A binder at this site on TsaE, a tRNA threonylcarbamoyladenosine biosynthesis protein from Cyanophyceae, has to pair with an exposed strand edge, cover hydrophobic side chains and satisfy the charges scattered among them. The binder here was a nanobody, numbered sequentially along its chain. Every structure and every effect on binding described below came from computation, not experiment.

Target: MNSQEFFLSLENAGATYNLGKSLGEILPAGSVILLEGNLGTGKTTLVQGIGAGLRIIETIDSPTFTLINEYFSGKIPLYHFDLYRLESSEIEALNLEIYWEGLEVPLGIVAIEWSEKLVYYPPDFLRICLSFSNVENTVEKTLHGRHARLISVGKLDLDLDLIRVC

Starting nanobody: EVQLVESGGGLVQAGGSLRLSCAASGRIDDDYVLGWFRQAPGKERTFVARIKWGIDLMYYADSVKGRFTISRDNAKNTVYLQMNSLKPEDTAIYYCAARRITRPPDEYDYWGQGTQVTVSS

Here is the predicted structure of the unmutated complex.
């Protein structure tokens, strides 16, 4: 249970999108991204960015009612989940692990919105907690938008210092 | 060639605050990580905090989370360490250090000379 916690300021919604794009460009197949944050903090915007980084051409929408949207047009598959409407027992019954085990479906990036509802976790994942930022800036920088906490768990083959936001 | 100069150290009562500055000379770009380390008397140097230049990806040692904040000023080529709620165990020489992102995370190539922070009980 080794984890590292990183902090990032996202100036606006465009920065959230570009974080996602950089992750889509650098994350290997089999990566699991767990997204947390209240409505409107940018979870779906981040996934749209991941899709852009993967070169996915379809419109990426939240699967709040469909549970999962699968995208195969890019570099590797994107499996986009939204657990908002599910209870813990329903989530347990889904066997989400097939998407990161690589035995039944091809490995891709798994992105799970409302992941705080999960009752079991993969051994390796990147958790991203998004929150609003309303701090008025000083002469050093301007803050308008979001804060992100990035928590890497397990042995991720990922160097977060390779992320680009512009 | 990067040169680093720390300032802002001093004597402060427990519960107080200090802000350390690290002025860098030479070109710092988004391929660099700058950080703070500290060495207490008779102990080994330990990690405190670091920031990736450009996107400000920040990471803290557990012992300072919530109390210390790392930041930078691109125009002044300077990294700061805001230290709040200081404790006597924070007493140490604080060093600024830099590495390129291609180096292992624990291998910093450039070091300042250090600034003393003393927290009285």
């Amino acid at each position: 249970m080794n984890s590292q916690e990183f902090f990032l300021s996202l100036e606006n919604a465009g920065a959230t999108y570009n974080l996602g794009k950089s992750l889509g460009e650098i994350l290997p197949a089999g990566s699991v991204i767990l997204l947390e944050g209240n409505l409107g903090t940018g979870k779906t915007t981040l996934v749209q960015g991941i899709g852009a980084g993967l070169r996915i051409i379809e419109t990426i929408d939240s699967p709040t009612f469909t549970l999962i949207n699968e995208y195969f047009s890019g570099k590797i598959p994107l499996y986009h989940f939204d657990l908002y409407r599910l209870e813990s027992s329903e989530i347990e019954a889904l066997n989400l692990e097939i998407y990161w085990e690589g035995l039944e479906v091809p490995l891709g990036i798994v992105a799970i919105e409302w992941s705080e509802k999960l009752v079991y976790y993969p051994p390796d994942f990147l958790r991203i907690c998004l929150s609003f930022s309303n701090v008025e800036n000083t002469v050093e920088k301007t803050l308008h938008g979001r804060h992100a906490r990035l928590i890497s768990v397990g042995k991720l083959d990922l160097d977060l210092d390779l992320i680009r936001v512009c | 060639e990067v040169q680093l100069v720390e300032s802002g150290g001093g004597l402060v009562q427990a519960g107080g605050s200090l802000r350390l500055s690290c002025a860098a000379s030479g070109r710092i770009d988004d391929d660099y990580v700058l950080g703070w380390f500290r060495q207490a008397p008779g102990k080994e140097r330990t990690f405190v905090a670091r920031i990736k230049w450009g996107i400000d990806l920040m990471y803290y040692a557990d012992s300072v989370k919530g109390r210390f904040t790392i930041s930078r000023d691109n125009a002044k080529n300077t990294v700061y360490l805001q230290m709040n709620s200081l404790k006597p165990e924070d007493t140490a020489i604080y060093y600024c250090a830099a590495r390129r992102i291609t180096r292992p995370p624990d291998e910093y190539d450039y070091w300042g000379q250090g600034t003393q922070v003393t927290v009285s009980s």

## Trial 1: positions 58 and 106

Changing M to Y at position 58 and D to P at position 106 caused a large loss of predicted affinity. In CDR2, M58 had lain against the target's F7 and hydrogen-bonded to it backbone to backbone, while D106 in CDR3 had no lasting contact. The variant could not be placed reliably, and neither change could be blamed alone.

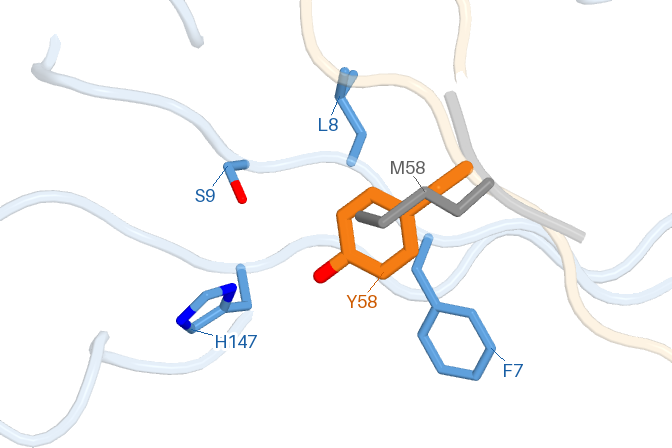
M to Y at position 58 beside the target's F7, L8 and S9, with the old side chain gray, the new one orange and target residues blue. Throughout, dashed lines are the polar contacts of just the one model drawn; some don't hold up in repeat predictions, and the text doesn't count them.

## Trial 2: position 33

The variant with V to P at position 33 was predicted to bind far worse. V33, in CDR1, had only grazed the target's D161, yet the binding mode became uncertain. Proline may have distorted the nanobody's backbone.

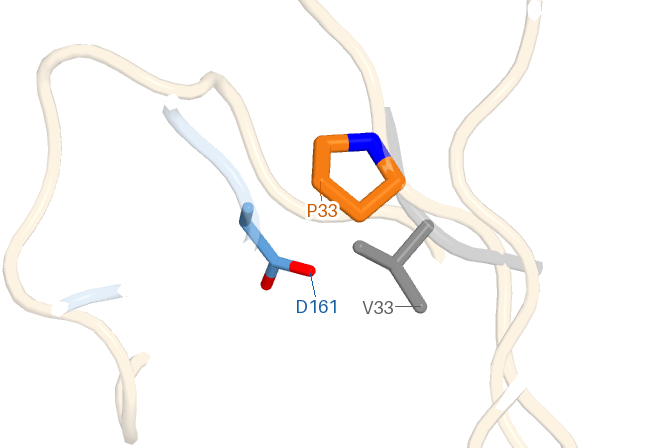
V to P at position 33, near the target's D161.

## Trial 3: positions 56 and 57

With D to S at position 56 and L to I at position 57, modelled binding fell sharply. In CDR2, D56 had brushed the target's F7 and L8, while L57 rested against F6 and L160. Isoleucine branches closer to the backbone and may have fitted poorly, but it was not tested alone.

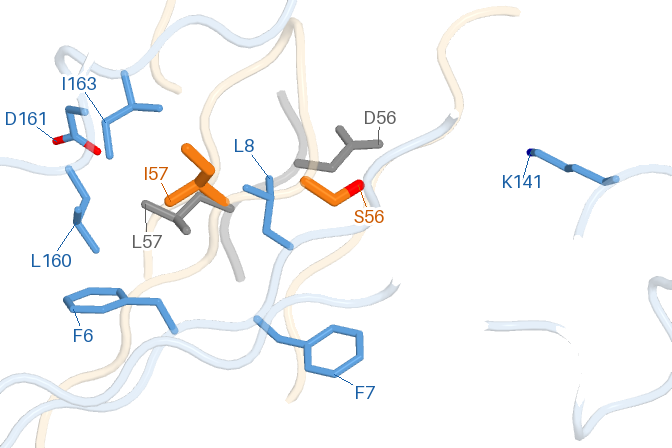
D to S at position 56 and L to I at position 57, with the target's F6, F7, L8 and L160.

## Trial 4: positions 56 and 59

Changing D to Y at position 56 and Y to T at position 59 cost much of the predicted affinity. Y59, in CDR2, had covered the target's Q4, E5 and F6. Threonine has less reach, though the added bulk at 56 could also explain why no dependable complex emerged.

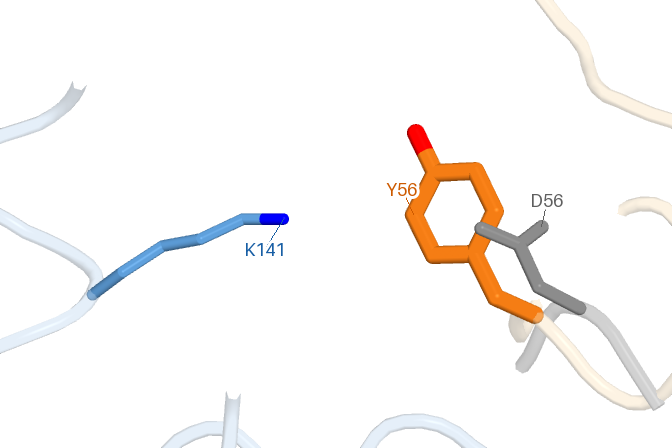
D to Y at position 56, near the target's K141.

## Trial 5: positions 55 and 57

The variant with I to L at position 55 and L to Y at position 57 bound far worse in the model. I55, in CDR2, had met the target's I163 and V165, and L57 its F6 and L160. Reshaping both hydrophobic contacts left no clear pose.

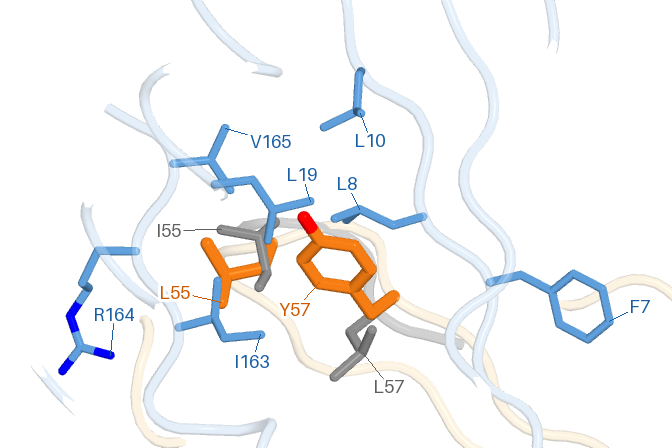
I to L at position 55 and L to Y at position 57, overlaid on the earlier pose near the target's L8, I163 and V165.

## Trial 6: position 59

With Y to L at position 59, predicted binding was greatly enhanced, and this became the working design. Leucine kept tyrosine's contacts with the target's Q4 and F6 but not E5. A smaller, nonaromatic side chain may have settled more easily against the strand.

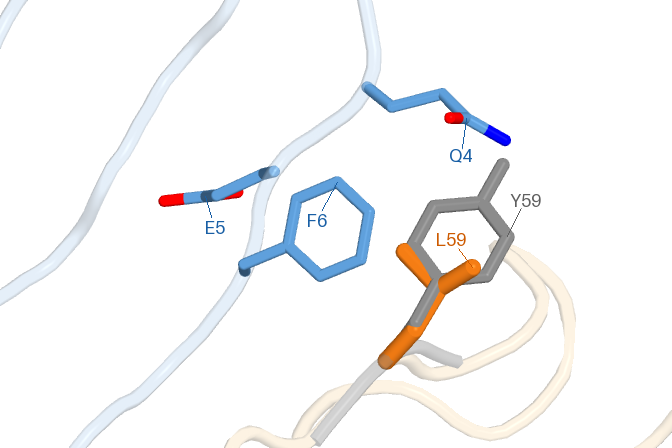
Y to L at position 59, beside the target's Q4, E5 and F6.

## Trial 7: position 30

After changing D to Q at position 30, predicted affinity was essentially unmoved. D30, in CDR1, had no stable partner, whereas glutamine reached the target's R164 and hydrogen-bonded to the V165 backbone. The new contacts brought no evident benefit, so D30 stayed.

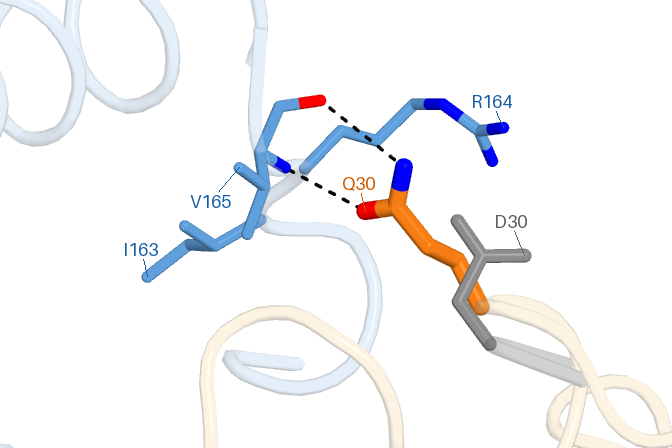
D to Q at position 30, near the target's R164 and V165.

## Trial 8: position 59

The variant with L to F at position 59 was expected to bind far worse. Leucine's fit against the target's Q4 and F6 gave way to an uncertain placement. Both phenylalanine and tyrosine fell short of leucine, suggesting that a rigid ring suited this spot poorly.

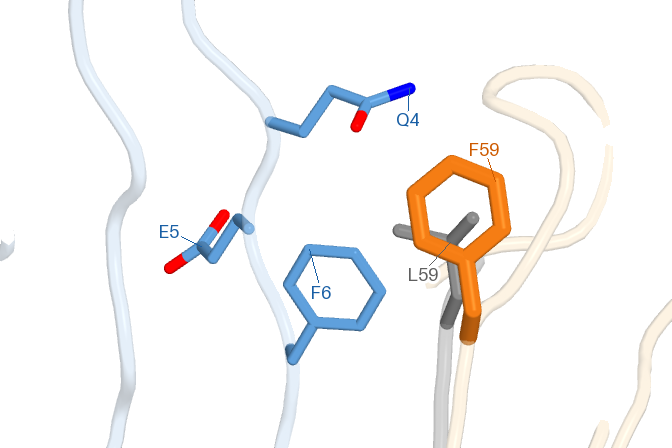
L to F at position 59, beside the target's Q4, E5 and F6.

## Trial 9: positions 30 and 52

With D to W at position 30 and K to N at position 52, computed binding dropped steeply. In the working design, K52 of CDR2 lay against the target's D161 and hydrogen-bonded to the backbones of D161 and I163. Asparagine is shorter and uncharged, but the bulky tryptophan may also have unsettled the complex.

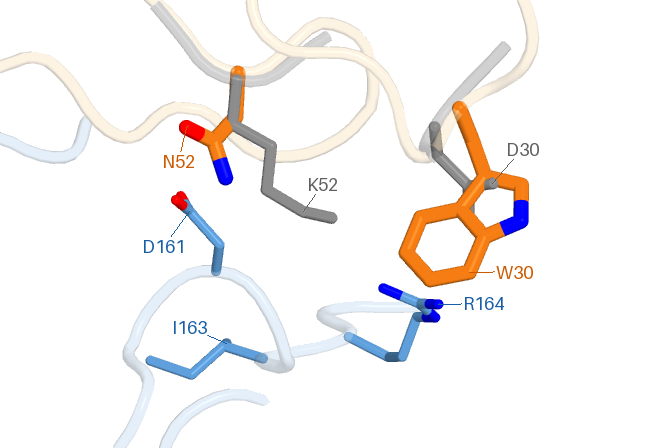
D to W at position 30 and K to N at position 52, overlaid on the earlier pose near the target's D161, I163 and R164.

## Trial 10: position 58

Changing M to F at position 58 brought a large loss of predicted affinity. Phenylalanine kept both the backbone hydrogen bond and the side-chain contact with the target's F7, so the contacts did not explain the loss.

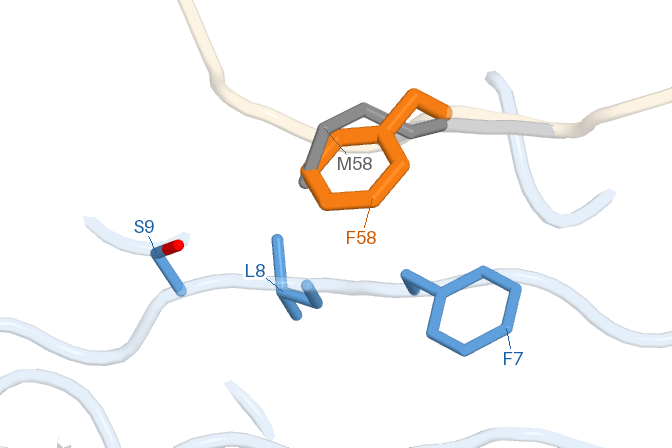
M to F at position 58, beside the target's F7, L8 and S9.

## Trial 11: position 52

The variant with K to Q at position 52 was predicted to bind far worse, and its position on the target was unresolved. Glutamine can donate hydrogen bonds, so lysine's charge and reach probably mattered in engaging the backbone of the target's D161 and I163.

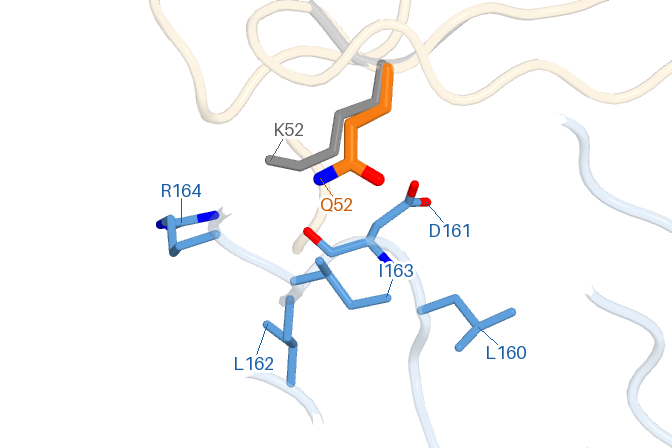
K to Q at position 52, overlaid on the earlier pose near the target's D161 and I163.

## Trial 12: position 57

With L to P at position 57, modelled binding was greatly diminished. L57 had nestled among the target's F6, L8 and L160. Proline likely could not fill that space, and may have bent the backbone next to the strand pairing at 58.

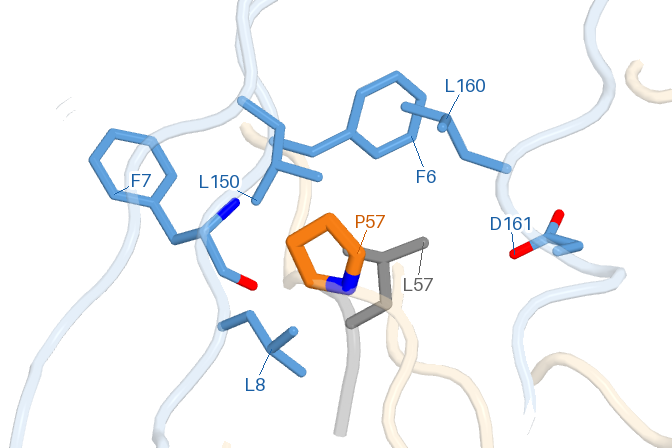
L to P at position 57, overlaid on the earlier pose near the target's F6, L8 and L160.

## Trial 13: position 30

Changing D to E at position 30 neither raised nor lowered predicted affinity appreciably. The longer side chain touched the target's R164 and V165 and hydrogen-bonded to the V165 backbone. I55 also gained contact with R164, but K52 lost its hydrogen bond to D161, perhaps offsetting the gains. D30 was kept.

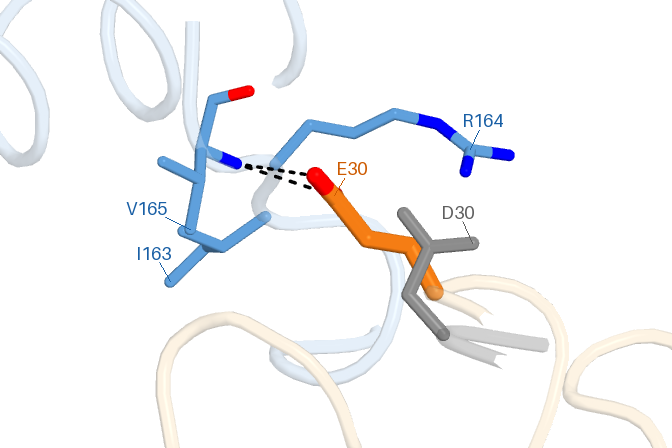
D to E at position 30, near the target's R164 and V165.

## Trial 14: positions 50 and 58

The variant with R to K at position 50 and M to Y at position 58 bound far worse in the model, with no trustworthy pose. R50, in CDR2, had formed a salt bridge with the target's D161. Lysine kept the charge but not arginine's shape, while position 58 again carried a ring beside the target's F7. Either could have been responsible.

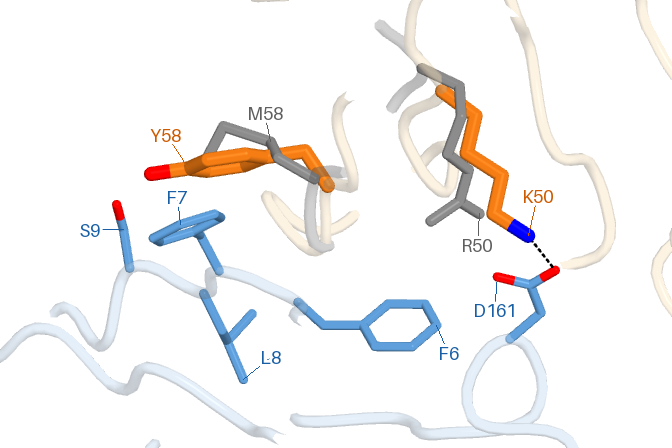
R to K at position 50 and M to Y at position 58, with the target's F6, F7 and D161.

## Trial 15: position 50

With R to Y at position 50, predicted binding weakened drastically. Tyrosine cannot form a salt bridge with the target's D161, and losing that anchor plausibly left the nanobody without a defined position.

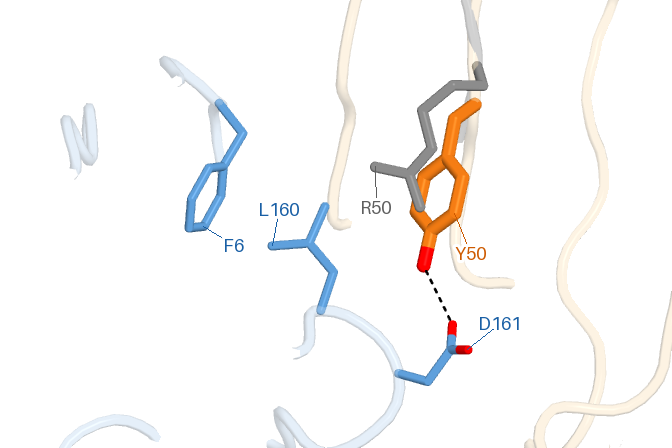
R to Y at position 50, near the target's F6, L160 and D161.

## Trial 16: positions 33 and 57

Changing V to Y at position 33 and L to N at position 57 erased much of the computed affinity. Asparagine offered a polar group to the target's hydrophobic F6, L8 and L160, and tyrosine added bulk near D161. Either might have upset the fit.

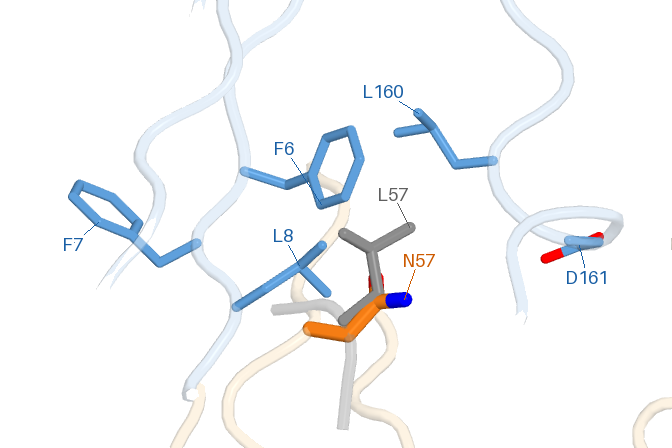
L to N at position 57, near the target's F6, L8 and L160.

## Trial 17: positions 33 and 52

The variant with V to N at position 33 and K to T at position 52 was expected to bind far worse. Both positions had bordered the target's D161. The loss matched the other lysine replacements, though the change at 33 may have contributed.

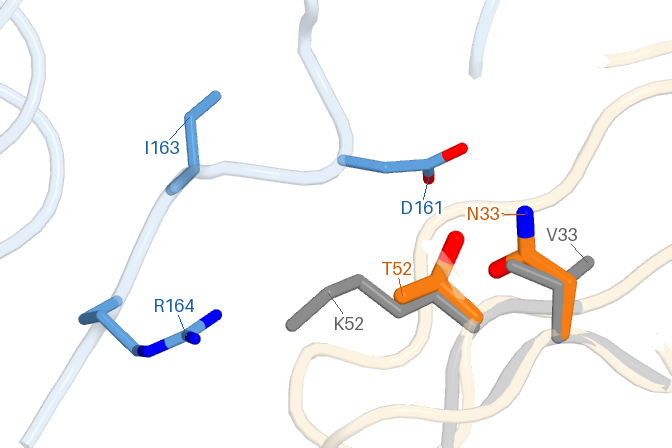
V to N at position 33 and K to T at position 52, overlaid on the earlier pose near the target's D161 and I163.

## Trial 18: positions 58 and 59

With M to L at position 58 and L to R at position 59, predicted binding improved, and both changes entered the working design. L58 preserved the backbone bond and side-chain contact with the target's F7, while R59 kept contact with F6 but not Q4. The contacts did not account for the gain, and neither change could claim it alone.

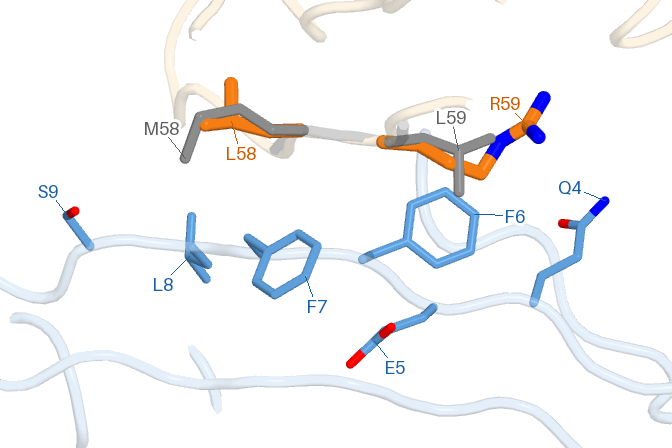
M to L at position 58 and L to R at position 59, along the target's Q4, E5, F6 and F7.

## What this target wants

The best design carried L58 and R59, with a confidently modelled interface and far better predicted binding than the start.

Final nanobody: EVQLVESGGGLVQAGGSLRLSCAASGRIDDDYVLGWFRQAPGKERTFVARIKWGIDLLRYADSVKGRFTISRDNAKNTVYLQMNSLKPEDTAIYYCAARRITRPPDEYDYWGQGTQVTVSS

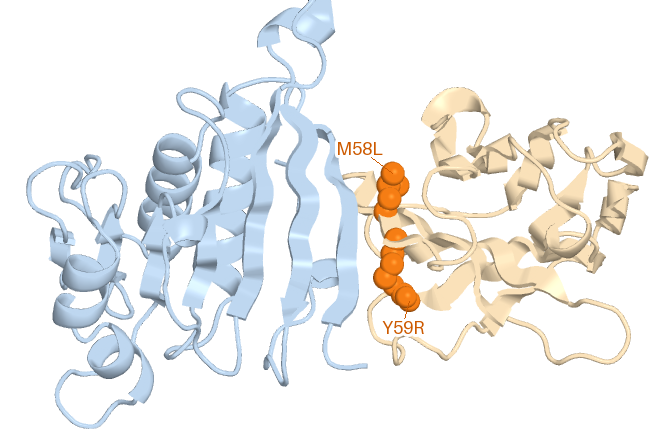
The final complex, with the target pale blue, the nanobody pale orange and the changed side chains as orange spheres.

The predictions favored an interface led by CDR2. Along the target's strand, they preferred nonaromatic side chains: methionine or leucine at 58, paired with F7, and leucine or arginine at 59, against F6. The framework's Y60 also met F7, and K65 formed a salt bridge with E5, though neither was varied. Hydrophobic L57 covered the target's F6 and L160, while I55 covered L8 and I163 through V165.

Around the target's D161, the predictions favored positive charge: salt bridges from R50 and CDR3's R99, and backbone hydrogen bonds from K52. Position 30 accepted D, Q or E, with D30 forming a salt bridge to the target's R164 in the final model.

The predictions argued against rings at 58 or 59, proline at 33 or 57, and neutral replacements for R50 or K52. Every variant that replaced L57 or V33 fared badly, although most carried a second change.